Designing a minibinder against a DUF952 protein

The target was a DUF952 domain-containing protein from Chloroflexota, possibly a single domain of it. Its binding site combined a largely hydrophobic helical surface with a neighboring pair of histidines and a proline-rich loop.

Target sequence: MSEDHRIYHITTQKAWDQACSEGDYRADSLVSQGFIHCSRRDQALRVGNAFYKETPDLVLLHIDPTRLSAELRYDPPDHPSGTPPSTGEEERFPHLYGALNLEAVIAVTPMHLNDAGDYDERIFG

Starting minibinder, 91 residues: GEPPPPEDPEAFARYMARELARYLPDLTPEQRERLVKFLRKALRANEDEAFGTSRFVRFLKELIPDLDEDELVLIVEEYNRLLAAYRRAQQ

This is the structural model for those sequences.
Amino acid sequence: MSEDHRIYHITTQKAWDQACSEGDYRADSLVSQGFIHCSRRDQALRVGNAFYKETPDLVLLHIDPTRLSAELRYDPPDHPSGTPPSTGEEERFPHLYGALNLEAVIAVTPMHLNDAGDYDERIFG
Amino acid sequence: GEPPPPEDPEAFARYMARELARYLPDLTPEQRERLVKFLRKALRANEDEAFGTSRFVRFLKELIPDLDEDELVLIVEEYNRLLAAYRRAQQ
């Protein structure tokens, strides 16, 4: 398991190709929420398996946070209704408050479901 | 709190709705009714029926269109945990 401090973002190959053409990456959430949703390594698998099993042609962007030009924050979810269930702990997610500069993307790996229909560690290459 | 016994799926569905609501904005009475109804169906379905993650996510997005992506991850995981606990208690 990598011990670097990479963060990750799931997007389509088409959206990544467009970002390469335009010079930076802008997810729709940048307009609607003010930031791009990112993930720690374990969170990326959870996001992929929760949301992205029905979306074809996905890629995982590997991001070096030390190369980001926009502000990175680790925030709790935007709409917590109180304490988290069962433990009282509040999980934080990396949020990028601006466009993702391309030099911060240090690898791009395809996302394929395994034979059980899940994403697993193979998405990290 | 302690989950209700598995012999009472209606009580368990209400318990699940309460646990999941901790991740949601305040639901209207209609939204709460729809959530409980979905959960009742999920609890009554055997493992061969598709009340899995994708169907739950689609339902939640319809129920609450602006639901935050990070919260949705947490809600989905809690749903799967509670459903699995119910089914294990059925043994």

All structures and effects on binding came from computation rather than experiment. Initially, the binder's third and fourth helices lay against target Val47, Ala50 and Phe51, and the fourth also reached target His37, His95 and Arg46. Each step made substitutions in the working design, the best binder so far.

The first step combined P25A, at a loop position without a steady contact, and E71Y, where the glutamate rested on target Pro77. The variant was predicted to bind worse and was dropped. Tyr71 added target Pro80 and Ala25 grazed the same loop, so the contacts did not explain the decline.

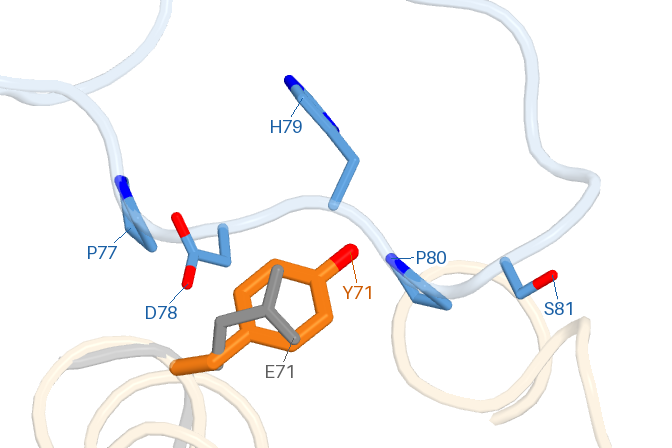
E71Y near target Pro77 and Pro80, with the old side chain gray, the new one orange and target residues blue. These views use one predicted model apiece and draw its polar contacts as dashes; a bond that most other predictions lack is treated as absent in the text.

Next came D70I, E71L and E78K in helix 4. Binder Asp70 had hydrogen-bonded to target His37 and His95 and lain against Pro77 and Phe93; binder Glu71 touched that proline, while Glu78 had no steady partner. Predicted affinity was far lower, and no reliable bound arrangement emerged. Isoleucine's side chain cannot hydrogen-bond to histidines, which may have contributed.

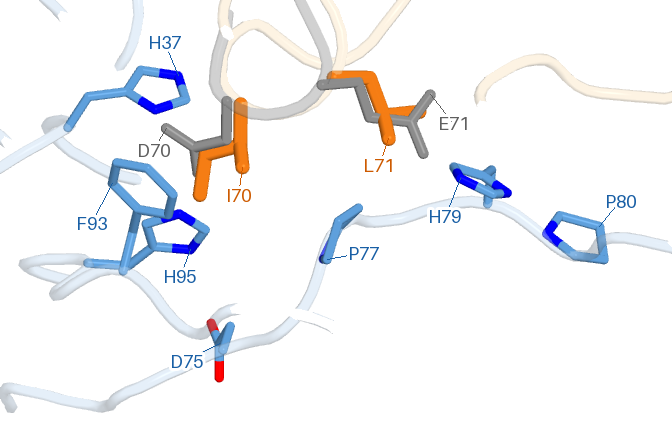
D70I and E71L near target His37, Pro77, Phe93 and His95.

D70A changed the same aspartate, alongside L24M and V73M. Binder Leu24 had brushed target Ser81, and Val73 had covered target Val47 and Phe51. The set was predicted to destabilize the complex severely. The binder could not be placed confidently; lost hydrogen bonds and crowding by Met73 were both possible causes.

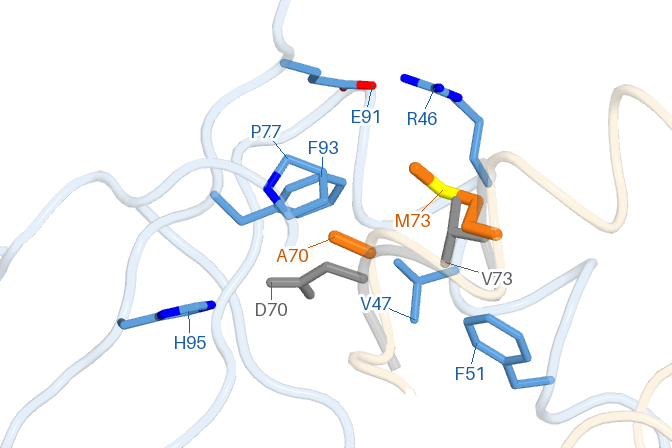
V73M and D70A near target Val47, Phe51, Phe93 and His95.

D70F and E71Q again replaced the partners of the target histidines and Pro77. This variant was predicted to bind far worse, with no dependable placement. A bulky, nonpolar ring was probably a poor substitute for the carboxylate. The starting sequence remained the working design.

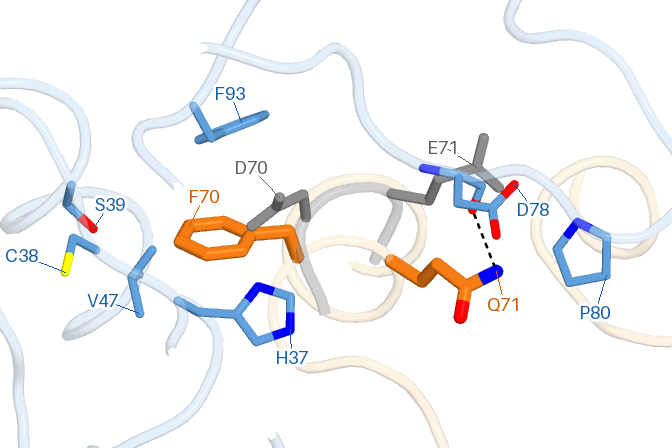
D70F and E71Q near target His37, Asp78 and Phe93.

The fifth step made S54I, V57N and E69I. Binder Ser54 had grazed target Glu54, Val57 had touched target Phe51, and Glu69 had lain against target His37 while hydrogen-bonding to Tyr52. The modelled interface improved, and all three were kept. Ile69 nestled among target His37, Val47, Phe51 and Tyr52, a mostly nonpolar setting likely to suit it better than a charge. Ile54 lay along target Lys53 and Glu54, and Asn57 hydrogen-bonded to the backbone of target Ala50, so any of the three could have helped.

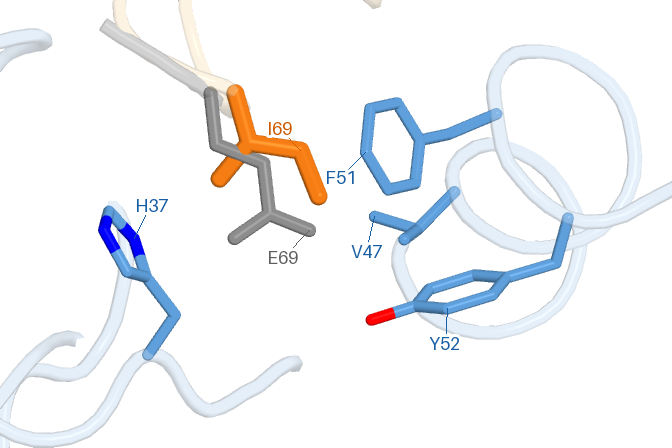
E69I among target His37, Val47, Phe51 and Tyr52.

R22Y and R58N replaced two arginines, the first skimming target Pro85 to Thr87, the second forming a salt bridge with target Glu54. Predicted affinity was lower, and neither was retained. Tyr22 hydrogen-bonded to the backbone of target Thr83 and Pro84, but Asn58 offered target Glu54 only a hydrogen bond. Losing the charge pair may have outweighed the new loop contacts.

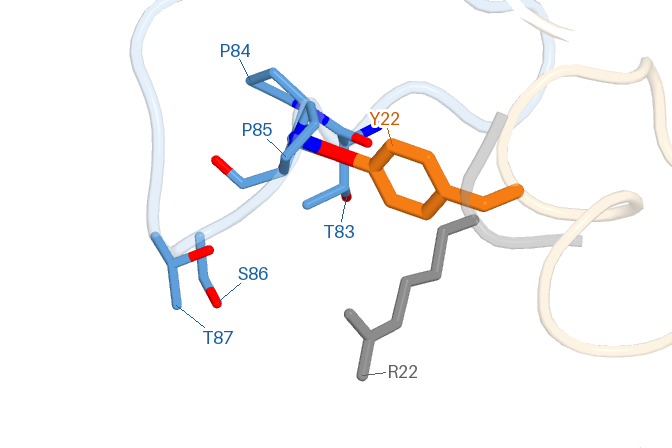
R22Y beside target Thr83, Pro84 and Pro85.

The seventh step paired L24M, at a position now without steady contact, with D70E, facing target His37 and His95. The pair was predicted to stabilize the complex and entered the working design. Glu70 preserved both hydrogen bonds and also pressed against both histidines, whereas Met24 found no partner. The longer acid plausibly fitted more snugly, although its effect was not isolated.

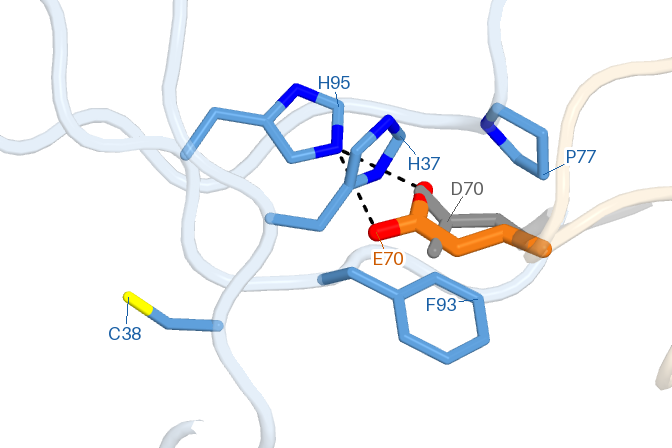
D70E among target His37, Pro77, Phe93 and His95.

A50L, V73A and E77K followed. Binder Ala50 had grazed target Lys53, Val73 had contacted target Arg46, Val47 and Ala50, and binder Glu77 had formed a salt bridge with that arginine. The result was predicted to bind much worse and gave no trustworthy complex. Alanine probably left a gap, while lysine would have set one positive charge against another.

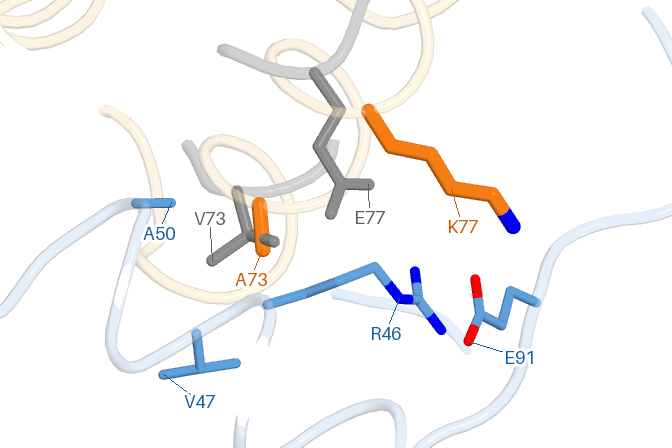
V73A and E77K near target Arg46, Val47 and Ala50.

E70Y, L72W and E77V altered the residues facing the target's histidines, Phe51 and Arg46, respectively. Predicted affinity was again far lower, and the binder's position was uncertain. Removing two paired carboxylates while inserting two large rings could have spoiled both chemistry and shape.

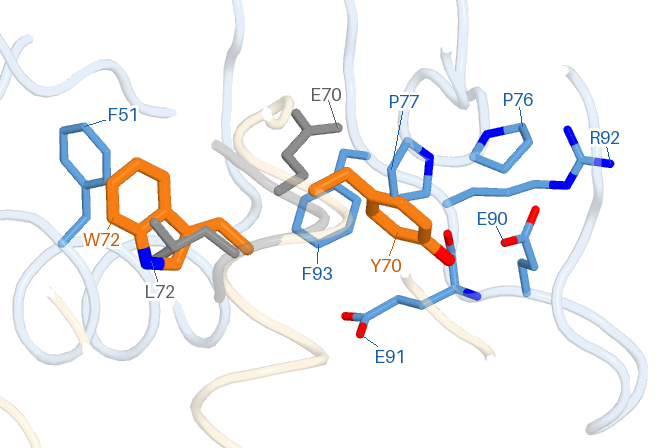
E70Y and L72W, with the variant overlaid on the earlier design's pose, near target Phe51, Pro77 and Phe93.

The tenth step joined A50L, near target Lys53, to R58K and E77D, at the salt bridges with target Glu54 and Arg46. The modelled interface deteriorated, and the working design stood. Both bridges survived, but Lys58 and Asp77 no longer packed against their partners, and Leu50 made no steady contact. Side-chain length and shape therefore seemed to matter alongside charge.

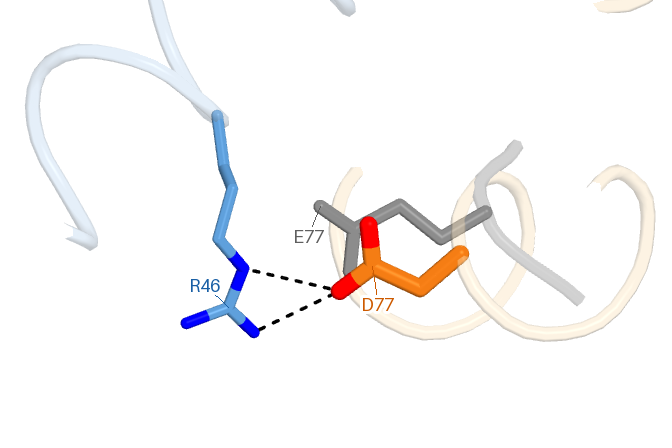
E77D beside target Arg46.

R18E, R22A and K37R lay in helices 1 and 2; of the old residues, only Arg22 brushed the target, at Pro85 to Thr87. Predicted affinity was essentially unchanged, and the set was not adopted. None of the replacements engaged the target, consistent with their peripheral location.

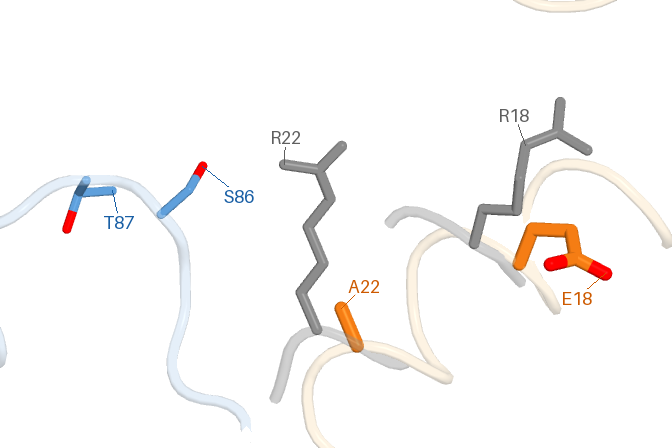
R22A and R18E with target Ser86 and Thr87.

Then came A50S, D68E and L72V. Binder Ala50 had lightly touched target Lys53, loop residue Asp68 had hydrogen-bonded to target Gln33 and His37, and binder Leu72 had rested on target Phe51. This variant was predicted to bind better and became the working design. Ser50 hydrogen-bonded to target Lys53 and the backbone of Gly117, binder Glu68 switched to the backbone of target Asp78, and Val72 still met target Phe51. The small hydroxyl may have supplied useful bonds without crowding, though credit could not be divided.

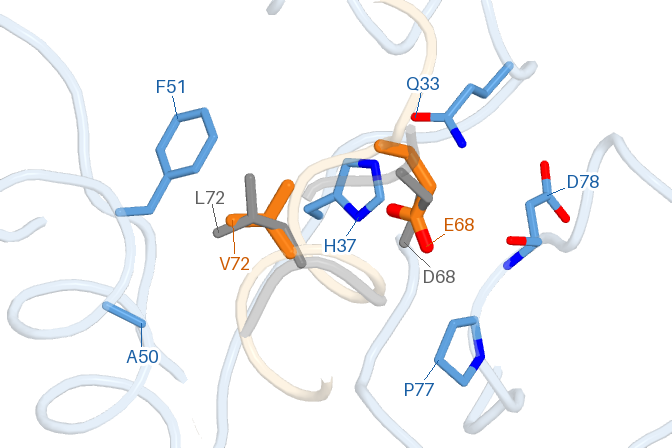
D68E and L72V near target Gln33, His37, Phe51 and Asp78.

In the step comprising R22A, P25G and E71N, the arginine had no steady partner, the proline touched target Ser81, and the glutamate skimmed target Pro77 to Pro80. The variant was predicted to bind about equally well and was set aside. Asn71 hydrogen-bonded to the backbone of target Asp78, perhaps offsetting reduced packing at binder positions 25, 70 and 77.

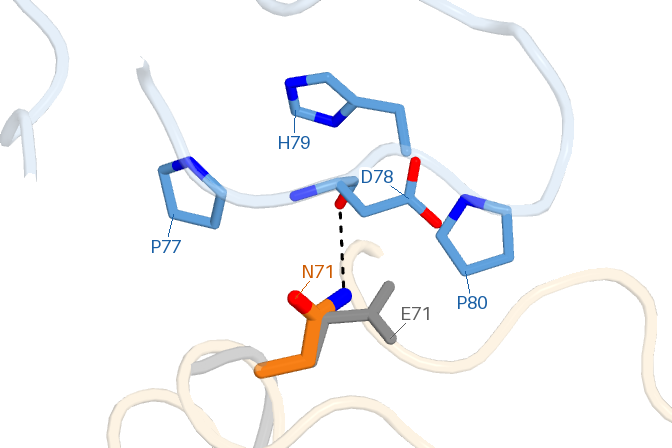
E71N beside target Pro77, Asp78, His79 and Pro80.

S50Y and E68K replaced the hydrogen-bond partners of target Lys53, Gly117 and Asp78, while L74D changed a leucine loosely touching target Arg46, Pro77 and Glu91. The modelled interface deteriorated sharply. Tyr50 and Lys68 still met the target but lacked those bonds. Asp74 gained a salt bridge to target Arg46 and a hydrogen bond to His79, yet sat near target Glu91, where repulsion may have added to the cost.

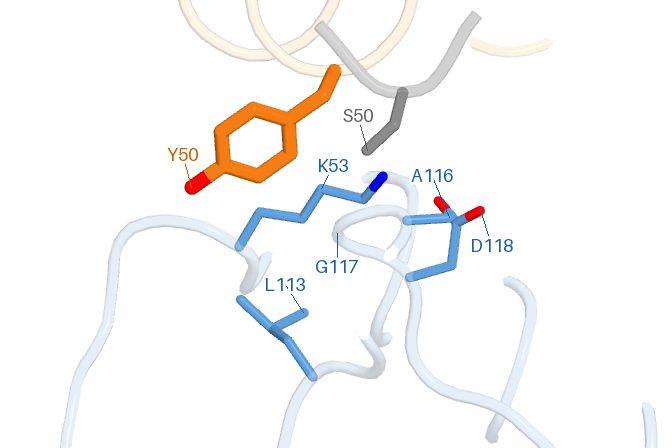
S50Y near target Lys53, Ala116 and Gly117.

L74R changed that same leucine, and E77D shortened the partner of target Arg46. Together they were predicted to destabilize the complex greatly. Arg74 found no steady contact, and Asp77 kept the salt bridge without the packing. Binder Ser50 also lost its hydrogen bonds and Ile69 its contact with target Val47, suggesting a wider shift.

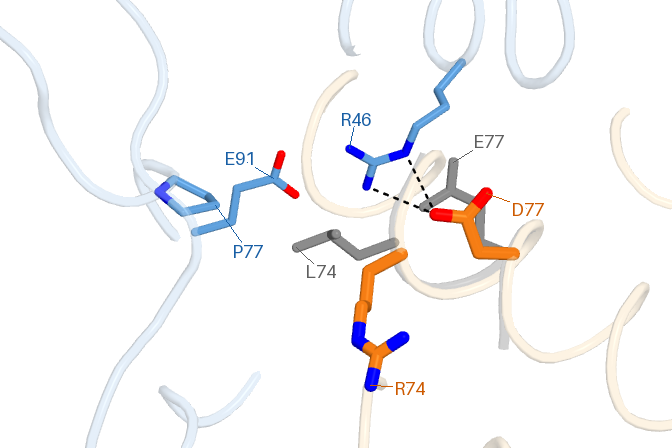
E77D and L74R near target Arg46, Pro77 and Glu91.

R58K, E71P and E77Y changed the salt-bridge partners of target Glu54 and Arg46 and the glutamate skimming the target's proline-rich loop. Predicted affinity was much lower. Both bridges vanished, as did the hydrogen bonds of binder Ser50, although Tyr77 still leaned on target Arg46 and Pro71 touched target Asp78. The lost polar contacts were a likely cause, and proline may also have disturbed helix 4.

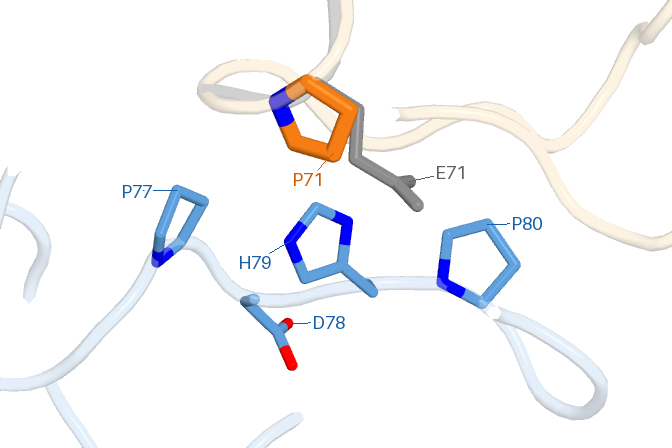
E71P beside target Pro77, Asp78, His79 and Pro80.

The best design was thus that of the twelfth step, carrying L24M, A50S, S54I, V57N, D68E, E69I, D70E and L72V. It was predicted to bind far better than the start, with a confidently modelled interface.

Final sequence: GEPPPPEDPEAFARYMARELARYMPDLTPEQRERLVKFLRKALRANEDESFGTIRFNRFLKELIPDLEIEEVVLIVEEYNRLLAAYRRAQQ

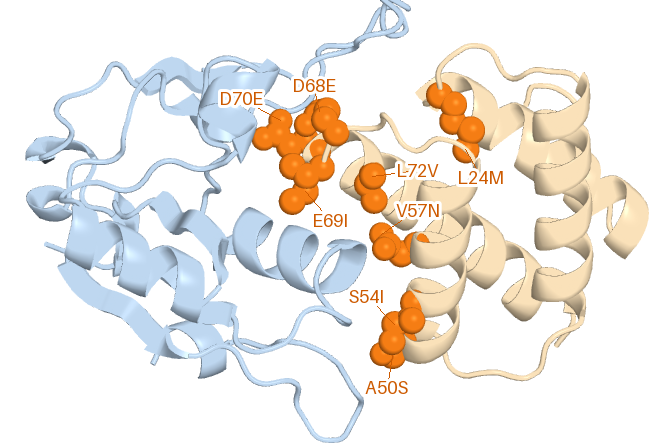
The final complex, with the target pale blue, the binder pale orange and side chains that differ from the start as orange spheres.

Overall, the predictions favored an interface carried by binder helices 3 and 4, though every preference was inferred from grouped substitutions. On helix 4, they favored an acid at 70, preferably glutamate, for target His37 and His95, and glutamate at 77 for target Arg46. Compact aliphatic side chains, binder Ile69, Val72 and Val73, suited the patch around target Val47 and Phe51. On helix 3, they favored serine at 50 and asparagine at 57 for hydrogen bonds to the target backbone, isoleucine at 54 for packing, and arginine at 58 for target Glu54. They argued against nonpolar or aromatic residues at 70, shortening or removing the acid at 77, and bulky residues at 50, and showed no benefit from the changes at 22, 25 and 71 along the target's proline-rich loop.